# Designing a minibinder against pyridoxine 5'-phosphate synthase

The target was pyridoxine 5'-phosphate synthase from a candidate division Zixibacteria bacterium.

Target sequence: MSHGDGDVALLSVNLDGVAALREVRKLKEPDPAQATVLAELAGAEGIVIQLRRDRKYVRDRDLYILREVVKSKLTIEIPPTDDLIERVIEVKPSMVTFVADHADSDAPVSGIDFNSAPVDFSSIAVRFKGVGVGVCFMVEPDANAVKGATRAGADAVLLSCSAFSEAQTLEEAQRELDRIDSSAQAAAKAGLAVYAGRGIDYRNIPALNELNLIDEFFIGNAIISRAILCGFEQAVKDMLALLQTTGK

Starting binder: SRRERIARAFRRFLRLARIPLRPIDAAIENGPGDPEELAEIVERNLEWLARLARHFRRSVRRA

This is the structural model for those sequences.
Amino acid sequence: MSHGDGDVALLSVNLDGVAALREVRKLKEPDPAQATVLAELAGAEGIVIQLRRDRKYVRDRDLYILREVVKSKLTIEIPPTDDLIERVIEVKPSMVTFVADHADSDAPVSGIDFNSAPVDFSSIAVRFKGVGVGVCFMVEPDANAVKGATRAGADAVLLSCSAFSEAQTLEEAQRELDRIDSSAQAAAKAGLAVYAGRGIDYRNIPALNELNLIDEFFIGNAIISRAILCGFEQAVKDMLALLQTTGK
Amino acid sequence: SRRERIARAFRRFLRLARIPLRPIDAAIENGPGDPEELAEIVERNLEWLARLARHFRRSVRRA
Repeated sequence: MSHGDGDVALLSVNLDGVAALREVRKLKEPDPAQATVLAELAGAEGIVIQLRRDRKYVRDRDLYILREVVKSKLTIEIPPTDDLIERVIEVKPSMVTFVADHADSDAPVSGIDFNSAPVDFSSIAVRFKGVGVGVCFMVEPDANAVKGATRAGADAVLLSCSAFSEAQTLEEAQRELDRIDSSAQAAAKAGLAVYAGRGIDYRNIPALNELNLIDEFFIGNAIISRAILCGFEQAVKDMLALLQTTGK
Repeated sequence: SRRERIARAFRRFLRLARIPLRPIDAAIENGPGDPEELAEIVERNLEWLARLARHFRRSVRRA
């Protein structure tokens, strides 16, 4: 019996790529709200967007529209800056996920380093919980980072799978998978929900799902890229099918 | 065994259920003065909890 014998992990669909495409020409389409409806019809259990410091893709208006449209779970990812925190507290999504602040880069976001920034995450977490919002931190797969998230008052961690997805050799990929496995075990033992995101696609998700420790996968670019070829609802269904059948 | 698979699914459900349940507790204890705002918080979190429970039921059917 493999790790995947038992549960089916949940799927949240990240719509940042939908907003990014809309902003290429600054038009009305594609519309994240319409994508939300299709994702939920396909069976997704959550919707994720990031509000960037520069508002380059998702705009403040998108948050309020999605709050009204999403019937499942709405997660908003932000760096921990005062203005973004105040905005998300006003919107009151289901969850907030904190990511590292890389204000001057289009590079993929990275996990919070609890040792480097003079940010009082515990106080911020108390504020969000006080208005009914769950708190998640994106972290690199490292036991100390999981401990940091726990001390900061996290309800969940989002384990970054970027290094796993970018691995150039089987040995590197296995090493990164082992780090994710260890971090997921530590997070579950601490009573946290265990999420995984960043770089996950149709080819690499079976290995992650077979760990049988990930409660929910957060996937964006891979689904949107496939949707250009086969349609958005079908791309979401295809990912859900992989979650349902892997682990054997 | 089937019992083990159901137990794992139930523990996952309990871990995930904490997230919508805690805001309901907080809203009742220290909630906003506006009764409509309180009702909205409770309703949204109960809906999320219901979705988690349906997911757990599907896991039981697979076991």

All structures and changes in binding described here were computational predictions, not laboratory measurements.

## The faces of the two binder helices

The first variant, Ala9Val + Arg15Asn + Leu16Phe, altered the binder's first helix. Ala9 grazed target Asp7, while Arg15 and Leu16 both met target Asp215, the arginine through a salt bridge. The calculation strongly disfavored the variant and found no reliable binding arrangement. Lost charge pairing or crowding by the larger hydrophobic groups could have been responsible.

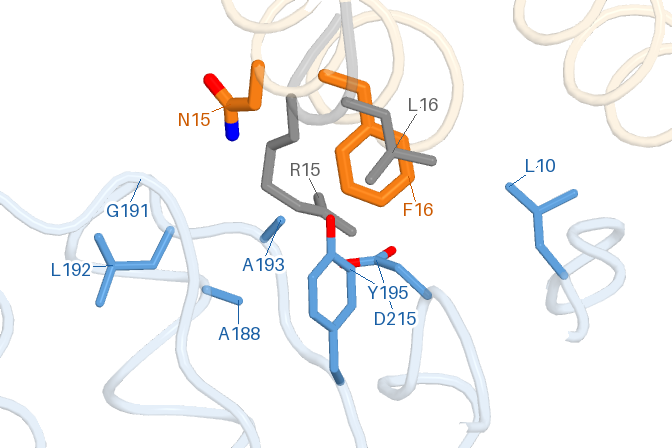
Leu16Phe and Arg15Asn near target Leu192, Ala193 and Asp215, with old side chains gray, new ones orange and target residues blue. Dashes in these pictures mark polar contacts in a single prediction; a bond that most other predictions lack is treated as absent in the text.

In Asp25Ala + Ala27Ser + Glu37Arg, only Glu37 had a regular partner, forming a salt bridge with target Lys92. This combination was favored and became the best design so far. None of the new side chains held a lasting contact, although binder Arg44 gained a hydrogen bond to the backbone of target Arg67. The contacts did not readily explain the gain.

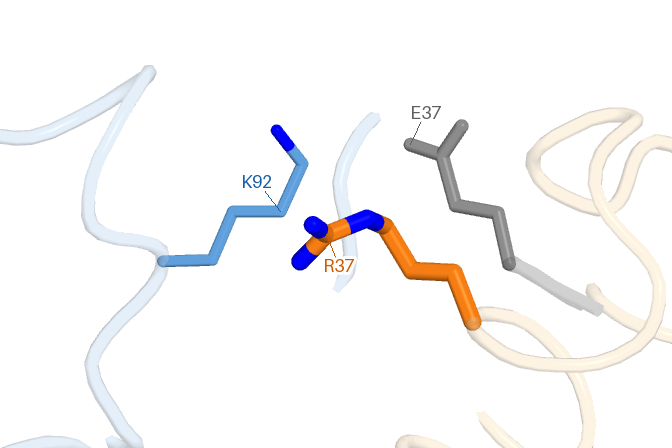
Glu37Arg shown with target Lys92.

Arg15Phe + His55Phe + Ala63Arg came next. Arg15 paired with target Asp215, His55 lay against target Val8 and Leu10 and hydrogen-bonded to the Val8 backbone, and Ala63 brushed target Gly6. The variant was heavily disfavored, and the binder could not be placed with confidence. Phenylalanine can supply neither a salt bridge nor a side-chain hydrogen bond, which may have mattered.

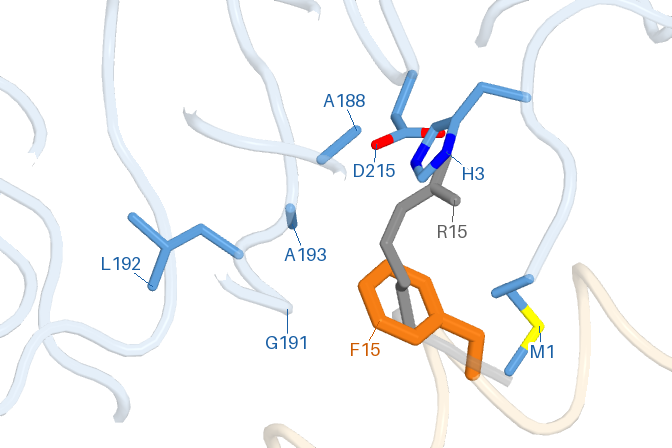
Arg15Phe near target Ala188, Leu192 and Asp215.

## The target loop at Gly132 and the second binder helix

Pro23Val + Arg44Ile + Arg51Glu replaced residues resting on target Gly132, Arg67 and Ser72, respectively. The calculation came out strongly against it. Val23 kept the proline's contact, but Ile44 lost the backbone hydrogen bond to target Arg67, and Glu51 lay beside target Glu45. Repulsion between the two carboxylates was a plausible cost.

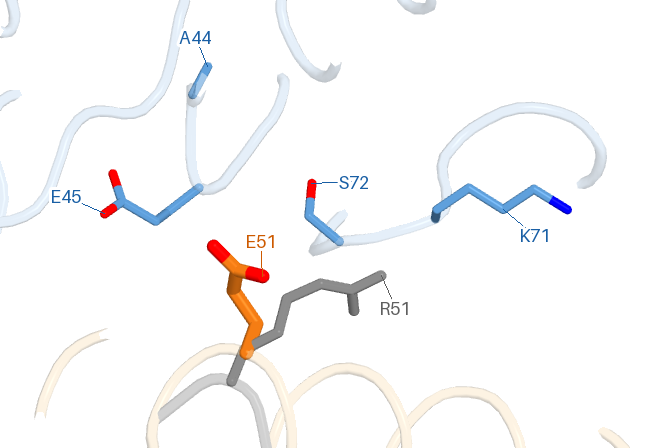
Arg51Glu near target Glu45, Lys71 and Ser72.

Pro23Val was then tested alone, again replacing the proline against target Gly132. It was favored by the calculation and carried forward, pointing to the other two mutations as the source of the preceding loss. Val23 retained the contact, while binder Ala26 and Ser27 engaged target Lys129 and binder Arg22 moved clear of that like charge. Removing a proline restores a backbone amide hydrogen, so a more regular helix may have fitted this loop better.

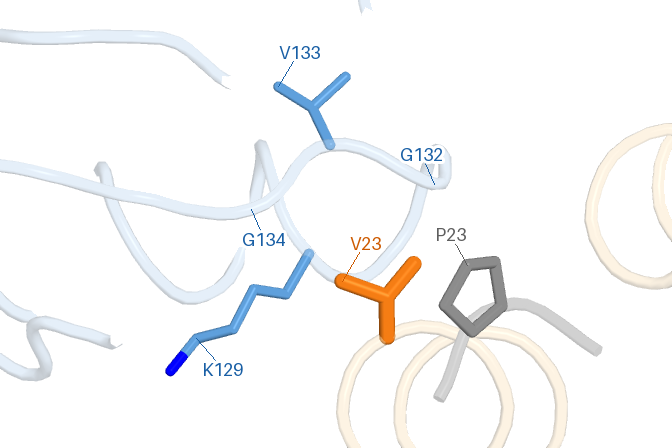
Pro23Val beside target Lys129, Gly132, Val133 and Gly134.

## The target's N-terminal segment and its neighbors

Arg12Tyr + Leu16Glu + Arg62Leu involved an arginine, Arg12, that bridged target Asp7 and Asp215 and bonded to the backbones of target Val8 and Ile214. Leu16 touched target Leu10 and Asp215, and Arg62 touched target Gly6. The variant was sharply disfavored. Tyr12 found other backbone partners but could not replace the salt bridges, and Leu62 lost contact. Glu16 paired with target Lys73 but approached target Glu216. Making the binder less positive beside these acidic residues probably hurt.

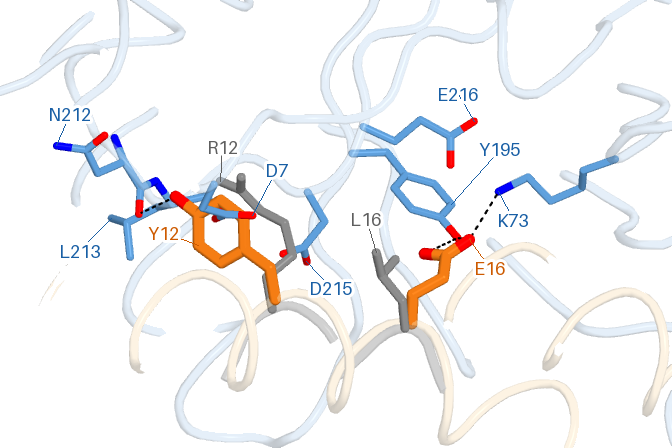
Arg12Tyr and Leu16Glu among target Asp7, Lys73, Tyr195, Asp215 and Glu216.

Arg5Tyr removed a salt bridge to target Asp5. The calculation was indifferent, and the mutation was not kept. The tyrosine settled against target Gly6 and Asp7, suggesting that the original ion pair was dispensable or easily compensated.

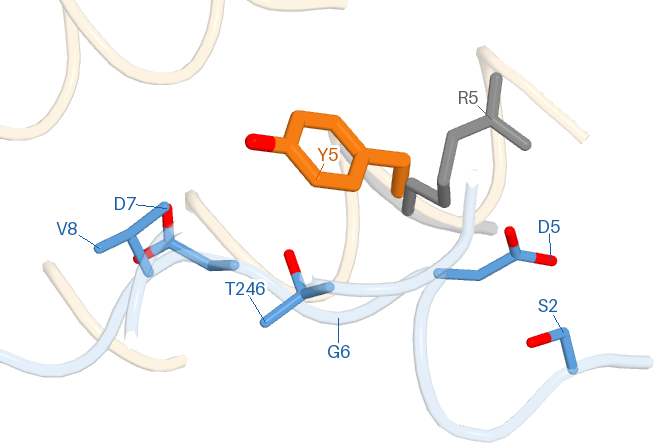
Arg5Tyr near target Asp5, Gly6 and Asp7.

Arg5Ile + Arg44Asn + Ser59Glu changed the same arginine, along with Arg44 beside target Arg67 and Ser59, which bonded to the backbone of target Gly6. Predicted binding stayed about level. Ile5 leaned on target Asp7, Asn44 made only a glancing contact, and Glu59 bonded to the backbone of target Val8. These positions appeared to tolerate quite different chemistry.

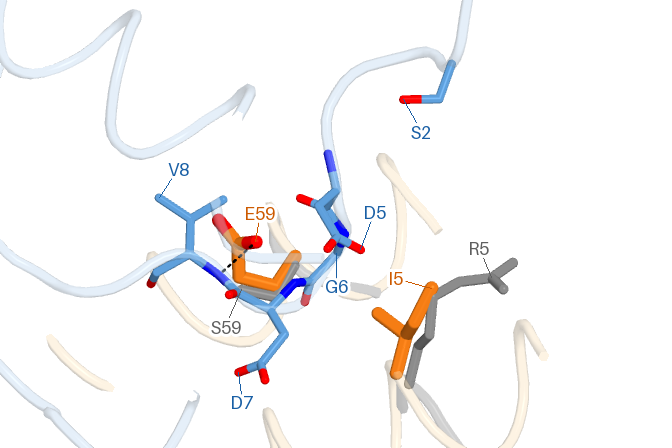
Arg5Ile and Ser59Glu along target Asp5, Gly6, Asp7 and Val8.

## Around target Asp155 and Arg67

Before Arg22Asn + Val23Leu + Ser59Asn, the three positions held a salt bridge to target Asp155, a contact with target Gly132 and the hydrogen bond to target Gly6. The variant was neither favored nor disfavored. Asn22 lost contact, Leu23 spread across target Lys129 and Gly132 through Gly134, and Asn59 bonded to the backbone of target Val8. With binder Leu16 and His55 also losing some packing, gains and losses may have canceled.

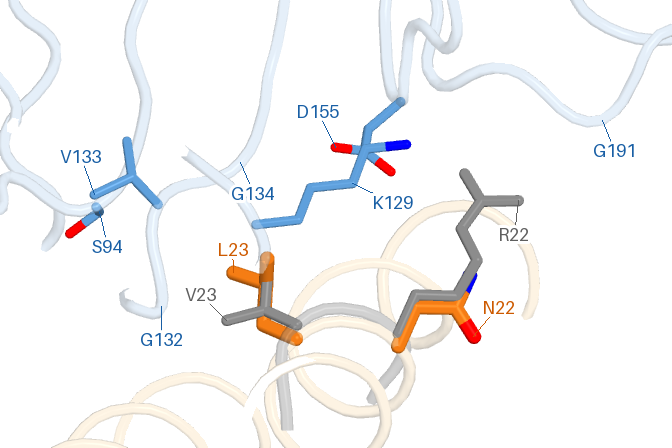
Val23Leu and Arg22Asn near target Lys129, Gly132, Gly134 and Asp155.

Arg5Lys + Arg44Glu + His55Asn altered the partners of target Asp5, Arg67 and the Val8–Leu10 pair, respectively. It made no appreciable difference to the calculation. Lys5 and Asn55 made only faint contacts. Glu44 formed a salt bridge with target Arg67, but binder Glu40 lost its own, so the mutation seemed merely to exchange one ion pair for another.

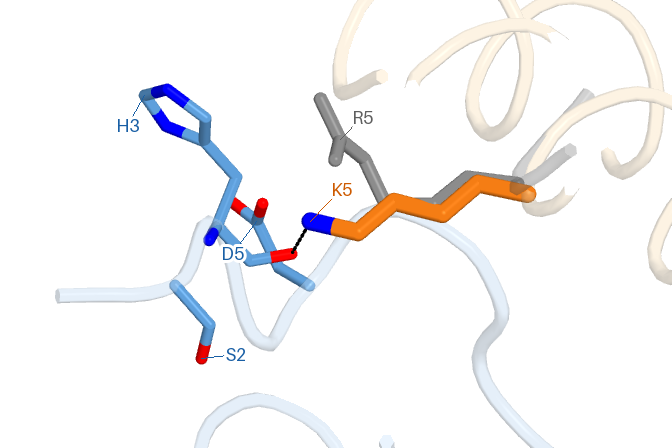
Arg5Lys near target Ser2, His3 and Asp5.

Glu40Gln neutralized the glutamate that paired with target Arg67. The prediction was essentially unchanged, and the best design so far remained the one that had gained Pro23Val. Gln40 had no persistent partner, implying that this salt bridge contributed little.

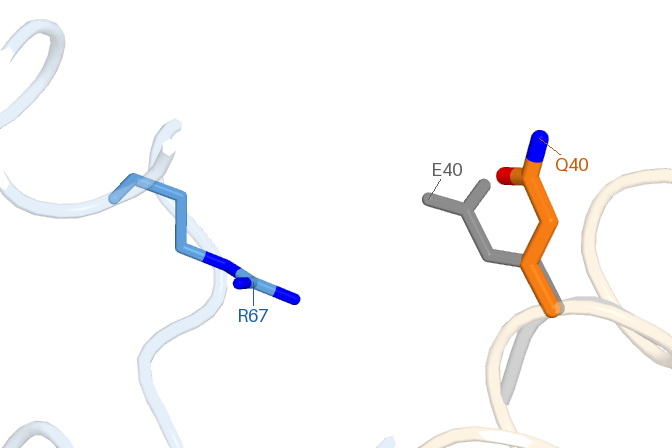
Glu40Gln shown with target Arg67.

## Along the first binder helix and across to the second

In Arg15Asn + Ile19Leu + Ser27Asn, the original residues paired with target Asp215, lay against target Met95 and Asp155, and bonded to the backbone of target Lys129, respectively. The calculation disfavored this variant by a wide margin. The binder shifted, and although Leu19 kept the same neighbors, both asparagines only skimmed the surface. Losing the two polar interactions was a possible cause, but the leucine could not be cleared.

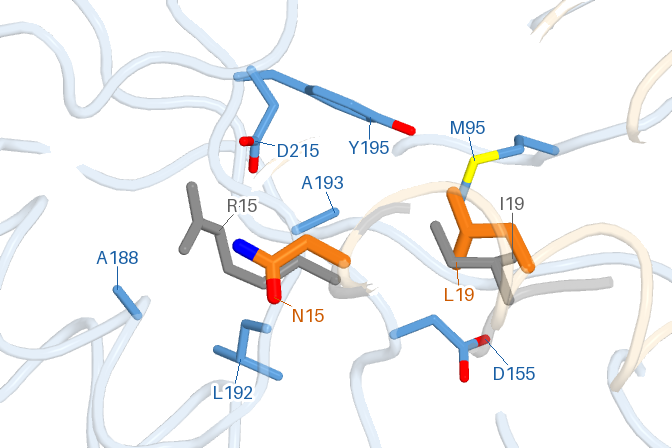
Ile19Leu and Arg15Asn near target Met95, Asp155, Leu192 and Asp215.

Arg12Lys + Ser27Leu + Arg51Phe changed the arginine between target Asp7 and Asp215, the serine bonded to target Lys129, and the arginine bonded to the backbones of target Lys71 and Ser72. It was strongly disfavored, with no dependable model of the complex. Lysine preserves charge but lacks arginine's broad array of hydrogen-bond donors, and the other two replacements offer no side-chain donors. Any of these losses could have contributed.

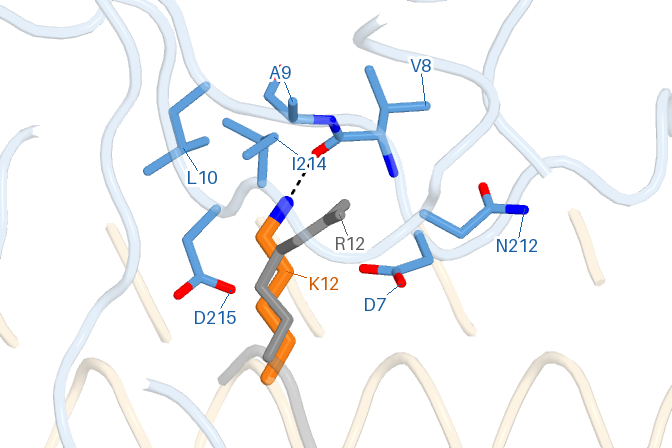
Arg12Lys near target Asp7, Val8, Ile214 and Asp215.

Arg22Asn + Glu43Arg + Asn45Gln replaced the salt-bridge partner of target Asp155, a glutamate with no regular target contact, and an asparagine just within reach of target Gly132. The calculation favored it, making it the best design so far. Asn22 now hydrogen-bonded to target Asp155, Gln45 bonded to the backbone of target Gly132, and Arg43 stayed free. Binder Asn30 also met target Val126. Glutamine's extra methylene may have supplied useful reach, though no mutation was isolated and Asn22 had earlier appeared in a neutral variant.

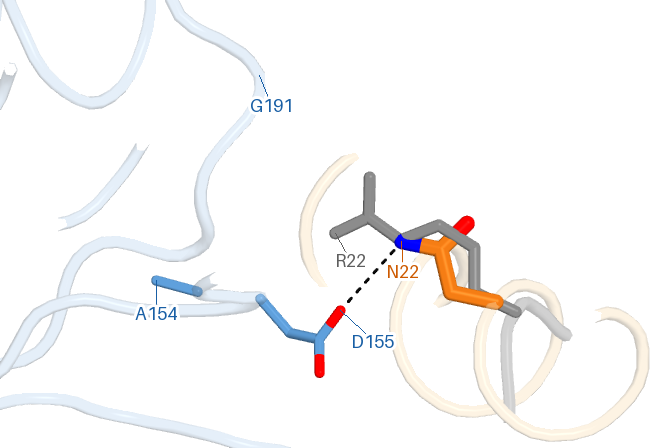
Arg22Asn near target Ala154, Asp155 and Gly191.

## The target surface around Met95

Gln45Leu + Trp48Gln + Ser59Leu removed side chains that bonded to the backbones of target Gly132 and Gly6, together with the tryptophan covering target Lys73, Ser94 and Met95. This variant was disfavored. Leu45 and Gln48 scarcely reached the target, while Leu59 rested on target Val8. Loss of the broad indole surface and the hydrogen bonds probably outweighed the new packing.

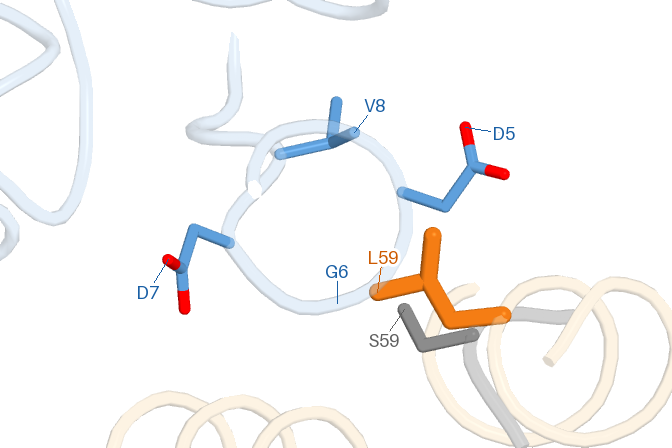
Ser59Leu near target Gly6, Asp7 and Val8.

Ile19Leu + Asn22Arg + Arg44Ala changed Ile19 against target Met95 and Asp155, Asn22 bonded to that same aspartate, and Arg44, which touched target Arg67 and bonded to the backbone of target Lys92. The calculation weighed heavily against it. Arg22 restored the salt bridge and Leu19 kept its neighbors, but Ala44 lost contact, and binder Arg12, Leu16 and Ser59 each lost an interaction. Both variants containing Ile19Leu fared badly, hinting that side-chain shape mattered there, although it was never tested alone.

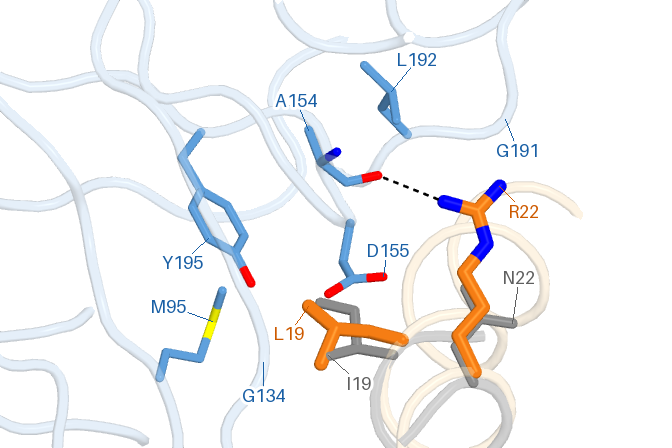
Ile19Leu and Asn22Arg near target Met95, Ala154 and Asp155.

## The complete interface

The best design overall carried Arg22Asn + Pro23Val + Asp25Ala + Ala27Ser + Glu37Arg + Glu43Arg + Asn45Gln. The calculation strongly favored it over the starting binder and modeled its interface with confidence.

Final binder: SRRERIARAFRRFLRLARIPLNVIAASIENGPGDPERLAEIVRRQLEWLARLARHFRRSVRRA

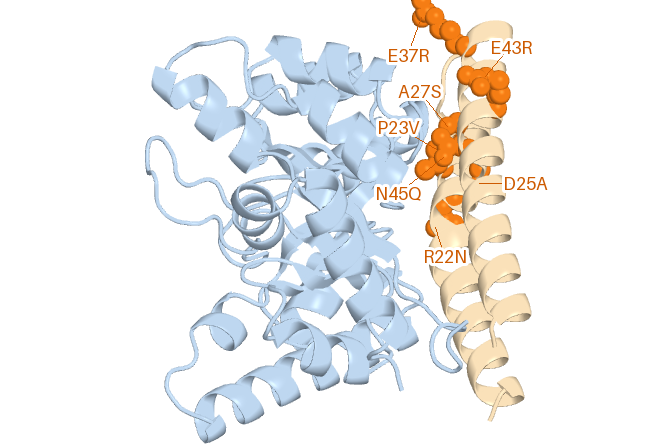
The final complex, with the target pale blue, the binder pale orange and side chains that differ from the start as orange spheres.

The predictions favored arginines at binder positions 12 and 15 against target Asp215, with Arg12 also reaching target Asp7, and Arg51 beside the backbone of target Ser72. They favored hydrophobic packing from Leu16 on target Leu10 and from Ile19 and Trp48 around target Met95. Every variant replacing one of these six residues was disfavored, though always with other mutations present.

Along the target loop from Lys129 to Gly132, the calculation preferred valine to proline at binder position 23, the only gain traced to a single mutation. The favored combinations also supplied neutral hydrogen-bond donors: Ser27 and Gln45 for that loop's backbone, and Asn22 for target Asp155.

Binder positions 5, 40 and 59 appeared more permissive, and extra contacts alone did not ensure better predicted binding. The predictions argued against placing acidic side chains beside target Glu45 or Glu216, shrinking Trp48, or giving up the arginines around target Asp215.